Interviewer: This site combines an exposed loop of greasy and cysteine side chains with nearby charges of both signs, so a binder has to cover hydrophobic surface without leaving polar groups stranded. The target is a RING-type E3 ubiquitin transferase from flowering plants, and the binder is a nanobody.

Target: MVHRQAERDYIALMQEGKDLVIYALINHTAVRKLLKKYDKVCFNQGQAFRLQAQNLQIEILQSPWLRELMALHINLRETKIKLETEGPASLDGFSLTFDDNDKPSLSYELFDSLKLDTDLTCPICLDTVFDPVSLTCGHILCYMCACSAASVTIIDGLKAAEHNKRCPLCRKAGVYEGAVHLEELNNLLSRSCPEYWEQRLQSERVERVRQAKEHWELQCRAFLGV

Starting nanobody: EVQLLESGGGLVQPGGSLRLSCAASGFIISFAYMSWVRQAPGKGPEWVSGIRGFSGKTYYADSVKGRFTISRDNSKNTLYLQMNSLRAEDTAVYYCARGAGEDGDYEFYYRGQGTLVTVSS

The two are predicted to dock like this:
């Protein structure tokens, strides 16, 4: 197996992902700026287009792929690995920030005025997302909280979730089976909140053991007919 | 099945103290946002205090800051509200609640049956 080739392919893929993010942001910003100019000339029409653009501005930027790319770029900045092709105009606006209540968000800041924030607080426990998963609707939960919300055990996992289970934020049904883990975001948050991570890891280990024991006891009873 | 069982309410004189308890079953309280909500006669519900799941950070309404303390005992799966320096306006039915949702969202918000606190001379 060629580690050096796999590493080059990984870095190249991350650069293409970064270019896609920049392209999406630039095109979205350009459309908004054109609509602002149009609004100055044609009041009602420009205002309607600008409102429509605001309603859609986050849809592309809320994908789980984008969040993982943002987290990966932050993680790479904090390591020895540097992208040789990164130019001076690259996005330095990727950041993890905490507000006055220690609530985390992952944000973009592009140019002088475009700022987008992704809330990294789990809507179930209201703590920083731990072992984060993105539901198919784009909302982020802790893995164990998502299992609880979907009425499945961590042993069976989210793939066993019924289609009638809803997102706690947008209430869209059927969002759990196709959820994706956000590994780079997990790595970023684990370094940023080490004390919280240790406490949460210990609590989750206890609960994982409890659920596993209950699961195997139930399977033993079903096998023995009791 | 989720259950929340409040207790510890009663009649107390102004300036007195009470400790409310909420025994939870069907889930682990340290995995959820837990809160106390109160409803005075003829009024709508008022959020009193909350505690985050794993971090344990606590929050209070301005009307109770410095007088009430929310806490929990994870080994007993029990939430507490220590109420000191009670006033007549604290008279209400106090509910223990799980989740950050609103009434009517039973998948993600559950409220117990409540315990009555009466502050009267």
């Amino acid at each position: 197996m060629v580690h050096r080739q796999a590493e080059r392919d990984y870095i190249a893929l991350m650069q293409e992902g970064k270019d896609l993010v920049i392209y999406a942001l630039i095109n979205h910003t350009a459309v908004r700026k054109l609509l602002k100019k149009y609004d100055k000339v044609c009041f009602n029409q420009g205002q309607a287009f600008r409102l429509q653009a605001q309603n859609l501005q986050i849809e592309i930027l809320q994908s789980p792929w984008l969040r993982e790319l943002m987290a990966l770029h932050i993680n790479l900045r904090e390591t020895k690995i540097k992208l040789e092709t990164e130019g001076p105009a690259s996005l330095d606006g990727f950041s993890l920030t905490f507000d006055d209540n220690d609530k985390p968000s992952l944000s973009y800041e592009l140019f002088d005025s475009l700022k987008l924030d992704t809330d990294l607080t789990c809507p179930i426990c209201l703590d920083t997302v731990f072992d984060p998963v993105s539901l198919t609707c784009g909302h982020i939960l802790c893995y164990m909280c998502a299992c609880s919300a979907a009425s499945v055990t961590i042993i069976d996992g989210l793939k066993a979730a019924e289609h009638n289970k809803r997102c706690p934020l947008c209430r869209k049904a059927g969002v759990y089976e196709g959820a994706v883990h956000l590994e780079e975001l997990n790595n970023l948050l684990s370094r940023s909140c080490p004390e919280y991570w240790e406490q949460r890891l210990q609590s989750e280990r206890v609960e994982r053991v409890r659920q596993a024991k209950e699961h195997w006891e139930l399977q033993c009873r079903a096998f023995l007919g009791v | 099945e989720v259950q929340l069982l409040e207790s510890g309410g009663g009649l107390v004189q102004p300036g007195g103290s009470l400790r409310l308890s909420c025994a939870a079953s069907g889930f682990i309280i340290s995995f959820a946002y837990m809160s106390w909500v109160r409803q005075a006669p003829g009024k709508g519900p008022e959020w009193v205090s909350g505690i985050r799941g794993f971090s344990g950070k606590t929050y209070y309404a301005d009307s109770v800051k410095g007088r009430f303390t929310i806490s929990r005992d994870n080994s007993k799966n029990t939430l507490y509200l220590q109420m000191n320096s009670l006033r007549a306006e604290d008279t209400a039915v106090y509910y223990c609640a799980r989740g950050a949702g609103e009434d009517g969202d039973y998948e993600f918000y559950y409220r117990g049956q409540g315990t009555l606190v009466t502050v009267s001379s």

Designer: Every structure and binding effect here is computed, and none is measured. Numbering runs sequentially along each chain and follows no antibody scheme.

Interviewer: The first mutant has two CDR3 swaps, A to Y at position 100 and F to Y at position 108. A100 only grazes target L126, while F108 rests against target I124, A149 and P168. Is it correct to say this outperforms the start?

Designer: No, it is predicted to underperform, and the start stays. No reliable bound structure emerges. Tyrosine may be too bulky at 100, or its hydroxyl unwelcome at 108, but the effects can't be separated.

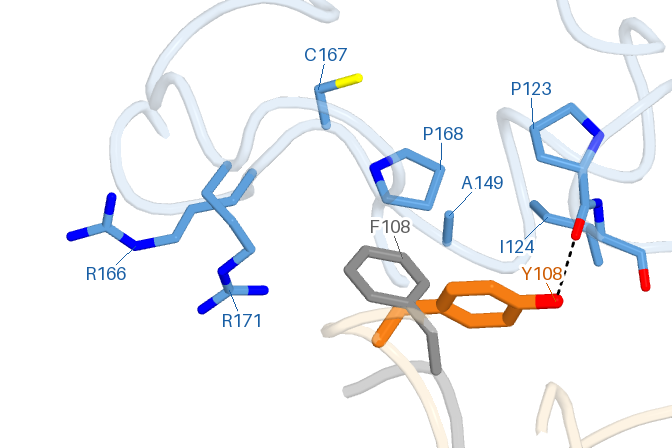
F to Y at position 108, with the old side chain gray, the new one orange, and target P123, I124, A149, R166, C167, P168 and R171 blue. The close-ups each come from a single predicted structure, whose polar contacts are dashed; only those that persist from model to model count as bonds in the text.

Interviewer: In CDR2, R52 lies against target L126 and D127, hydrogen bonds to the L126 backbone, and sits near the like charge of target K103. Give me a call on R to T at position 52: keep, cut or indifferent?

Designer: Indifferent; predicted binding is flat, so R52 stays. Threonine retains only the L126 contact. Relief from charge repulsion may offset the lost hydrogen bond.

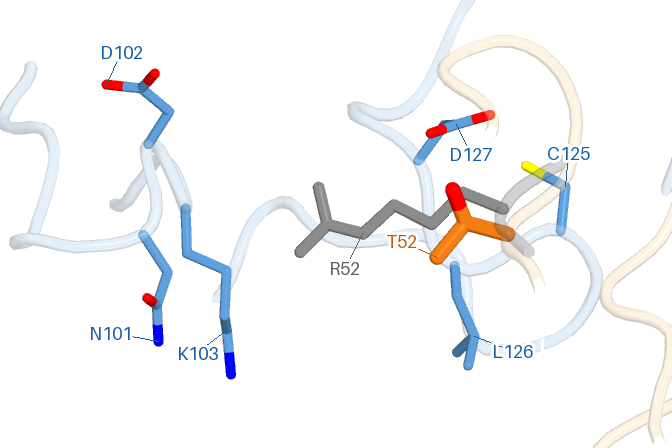
R to T at position 52, with target N101, D102, K103, C125, L126 and D127.

Interviewer: E107 in CDR3 just brushes target R166. Does E to D at position 107 make a better or a worse binder?

Designer: Neither; it is modelled as comparable and isn't adopted. D107 forms a salt bridge with target R171, while binder Y106 replaces F108 against target P168. The gains and losses may cancel.

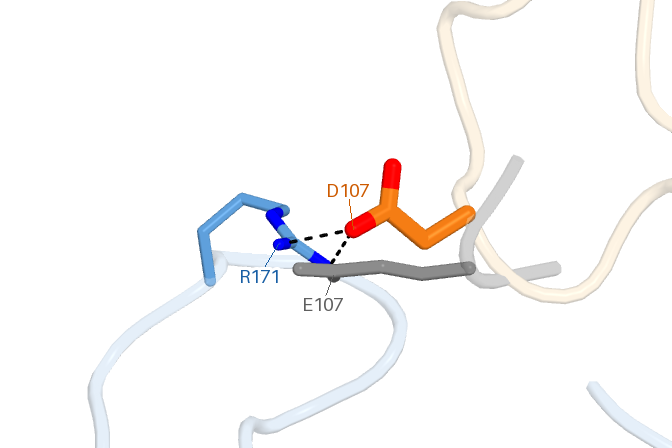
E to D at position 107, with target R171 and the old binder laid onto the new pose.

Interviewer: F54 in CDR2 nestles against target C125, R200 and S203, and its backbone hydrogen bonds to target D127. Does F to H at position 54 outperform the best design so far?

Designer: No, predicted performance is on par, and F54 stays. Histidine keeps the C125, R200 and D127 contacts, loses S203 and adds a hydrogen bond to R200. Another flat ring can apparently do much the same job.

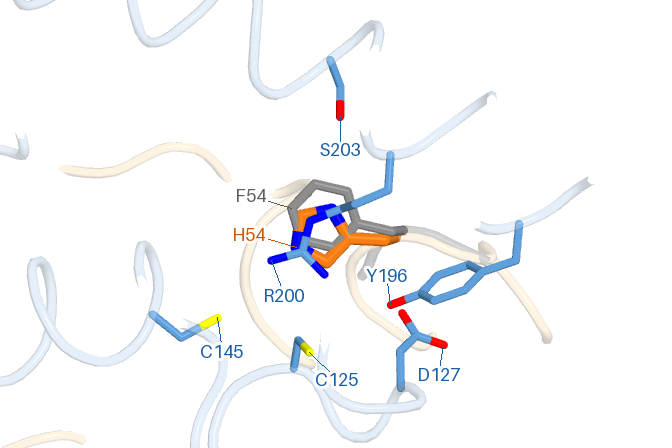
F to H at position 54, with target C125, D127, C145, Y196, R200 and S203.

Interviewer: Back to binder E107 and its faint contact with target R166. Keep, cut or indifferent on E to L at position 107?

Designer: Cut; predicted binding worsens, with no dependable placement on the target. So faint a contact explains little. Since aspartate is tolerated, a negative charge may suit the nearby target arginines.

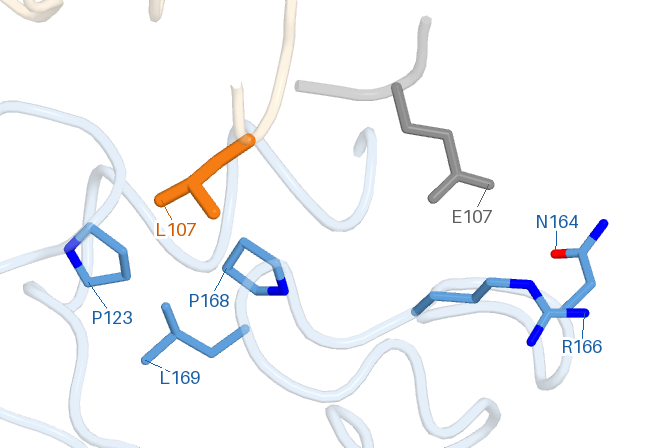
E to L at position 107, laid onto the earlier design's pose, with target P123, N164, R166, P168 and L169.

Interviewer: F to Q at position 54 replaces the ring against target C125, R200 and S203 with an amide. A better binder or a worse one?

Designer: A far worse one, by prediction, and how it would sit is unclear. Glutamine can hydrogen bond as histidine does, so the missing ring is the likelier problem.

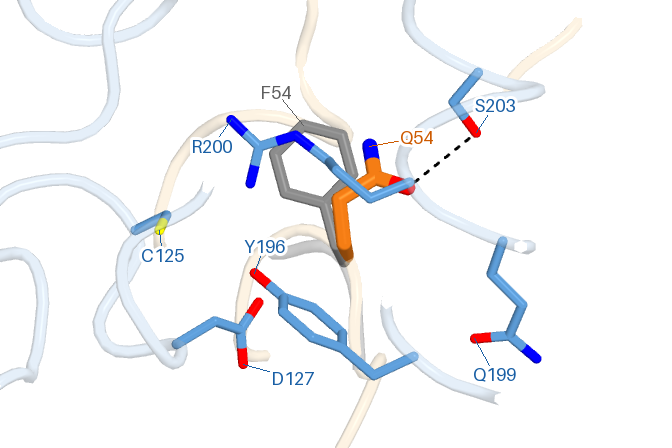
F to Q at position 54, with target C125, D127, Y196, Q199, R200 and S203.

Interviewer: F to E at position 54 puts an acid where that ring meets target R200. Is it correct that this beats the best design so far?

Designer: No, it is expected to underperform. There is no trustworthy structure to inspect. Attraction to R200 might explain why it suffers less than glutamine, without making up for the ring.

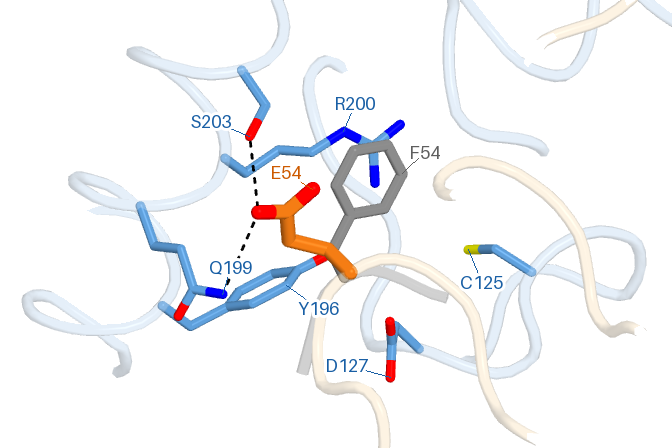
F to E at position 54, with target C125, D127, Y196, Q199, R200 and S203.

Interviewer: In CDR1, Y33 leans on target L126 and shares a backbone hydrogen bond with target I124. What is your call on Y to K at position 33?

Designer: Cut; computed binding worsens sharply, and the bound arrangement is uncertain. A flexible, charged lysine probably covers the leucine poorly compared with a broad ring.

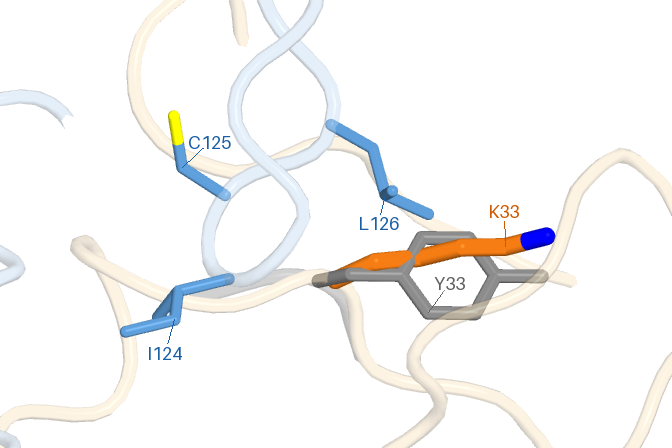
Y to K at position 33, with target I124, C125 and L126.

Interviewer: F to N at position 54 offers target C125, R200 and S203 a short amide in place of the ring. Better or worse?

Designer: Much worse in the predictions, with no convincing complex. Both amides fare badly, which suggests that shape matters more here than hydrogen bonding.

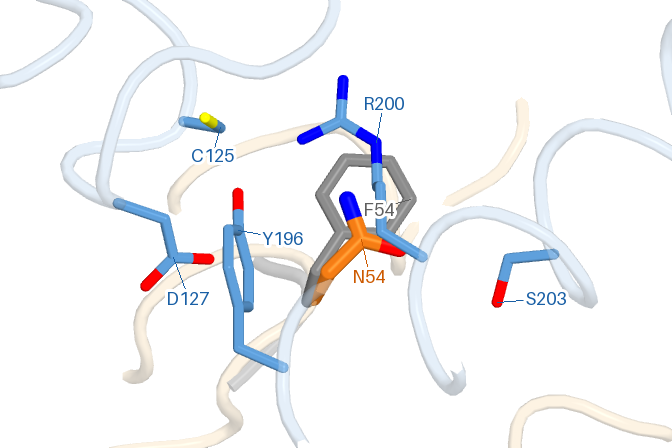
F to N at position 54, with target C125, D127, Y196, R200 and S203.

Interviewer: Y to F at position 33 removes only the hydroxyl from the ring on target L126. Does this outperform the best design so far?

Designer: No, it is predicted to underperform, so the starting design still stands. No clear binding geometry emerges. The hydroxyl seems to matter, but the contacts don't say why, since Y33's hydrogen bond to the target uses its backbone.

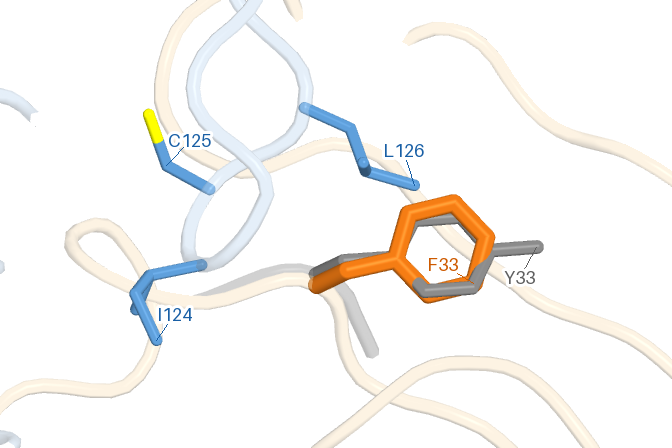
Y to F at position 33, with target I124, C125 and L126.

Interviewer: A32 in CDR1 scarcely reaches target I124 and C125. Keep, cut or indifferent on A to Y at position 32?

Designer: Keep; predicted binding improves, making this the best design so far. Y32 presses against I124 and hydrogen bonds to target S148. Binder F54 also gains target M144, while binder I28 loses target E207. Tyrosine probably fills space that alanine leaves empty.

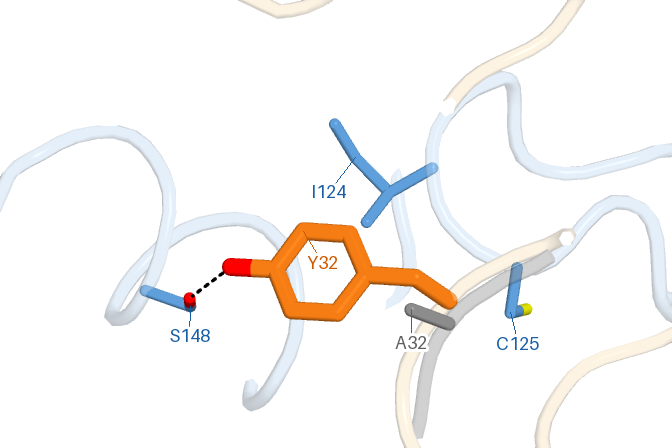
A to Y at position 32, with target I124, C125 and S148.

Interviewer: On that background, take F to I at position 54 with G to K at position 104. F54 now touches target C125, M144 and R200, and G104 in CDR3 has no lasting contact. Better or worse?

Designer: Worse, as modelled, so both are dropped. I54 keeps the backbone bond to target D127 and touches R200 and S203, but loses C125 and M144. K104 skims target R171. Either poorer packing or charge repulsion could be responsible.

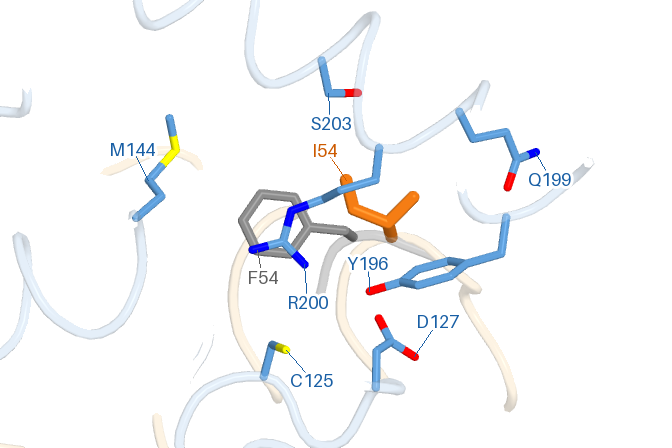
F to I at position 54, with target C125, D127, M144, Y196, Q199, R200 and S203.

Interviewer: Binder A100 still only grazes target L126. Is it correct that A to M at position 100 outperforms the best design so far?

Designer: Correct; it is predicted to, and M100 is carried forward with Y32. Methionine settles against L126. Its flexible, nonpolar chain may fit where a rigid tyrosine wouldn't, though that earlier mutant also changes position 108.

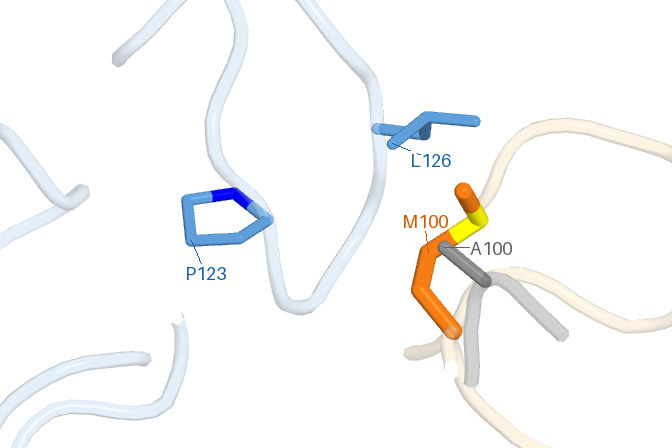
A to M at position 100, with target P123 and L126.

Interviewer: Now F to H at position 31 with Y to D at position 59. F31 in CDR1 contacts target M144 and E207. Y59 in CDR2 lies against target N101 and hydrogen bonds to its backbone. Your call?

Designer: Keep both; computed binding improves. H31 retains only E207, and D59 hardly reaches N101. Binder Y32 loses its bond to target S148, and binder R52 loses its bond to target L126 and its contact with D127. These losses don't explain the gain, and neither swap can take the credit alone.

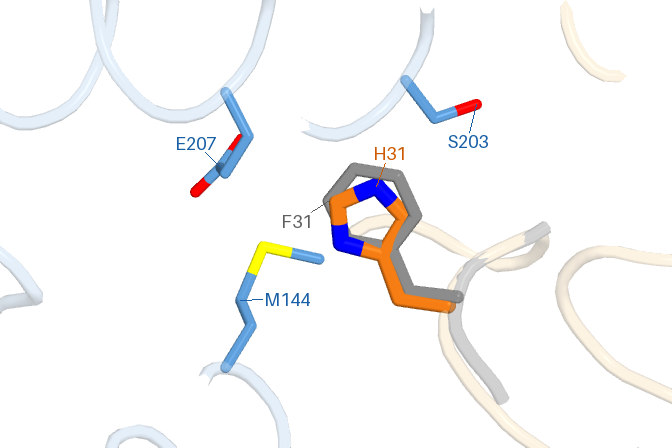
F to H at position 31, with target M144, S203 and E207.

Interviewer: Consider R to L at position 52 with F to Q at position 54. R52 now touches target L126 and bonds to the N101 backbone. F54 sits among target C125, M144, R200 and S203, its backbone bonding to D127 and Q199. Better or worse?

Designer: Far worse by prediction, with no credible bound structure, so neither is kept. Glutamine at 54 is very damaging alone and may be enough to account for this. Leucine's share is unknown.

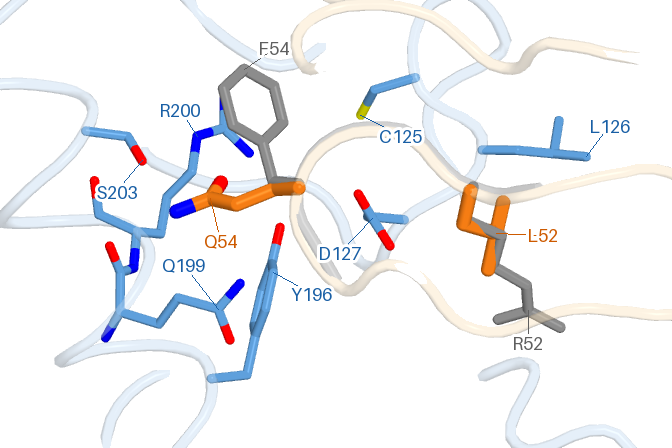
F to Q at position 54 and R to L at position 52, laid onto the earlier design's pose, with target C125, L126, D127, Y196, Q199, R200 and S203.

Interviewer: Which design comes out best overall?

Designer: The one carrying H31, Y32, D59 and M100. It is predicted to bind far better than the start, and its interface is modelled with confidence.

Its sequence: EVQLLESGGGLVQPGGSLRLSCAASGFIISHYYMSWVRQAPGKGPEWVSGIRGFSGKTDYADSVKGRFTISRDNSKNTLYLQMNSLRAEDTAVYYCARGMGEDGDYEFYYRGQGTLVTVSS

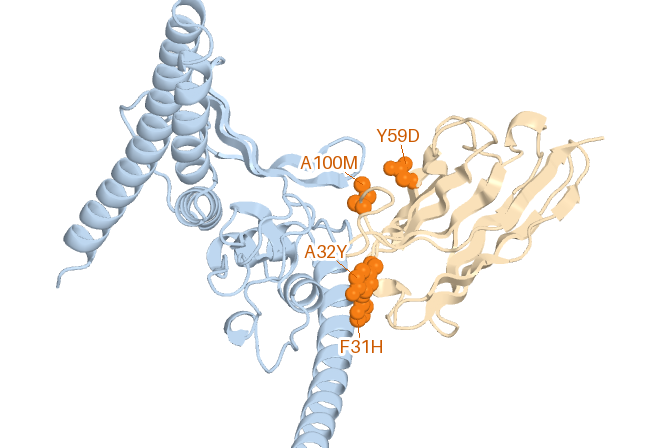
The whole final complex, with the target pale blue, the binder pale orange, and side chains that differ from the start as orange spheres.

Interviewer: What does this target want from a binder?

Designer: The predictions favor close coverage of the target loop from I124 to D127. Binder Y33 and G53 hydrogen bond to its backbone, and S55 bonds to D127. Tyrosine at 32 covers I124, while tyrosine at 33 and methionine at 100 cover L126. Position 54 does best with a flat ring, phenylalanine or histidine, between that loop and the target's helices.

Around this core, binder K57 pairs with target D102, binder D105 pairs with target R171, and binder F108 rests on target R166, C167, P168 and R171. Position 52 accepts arginine or threonine, position 107 accepts either acid, and H31 with D59 is favored as a pair. The predictions argue against amides or glutamate at 54, lysine or even phenylalanine at 33, and leucine at 107.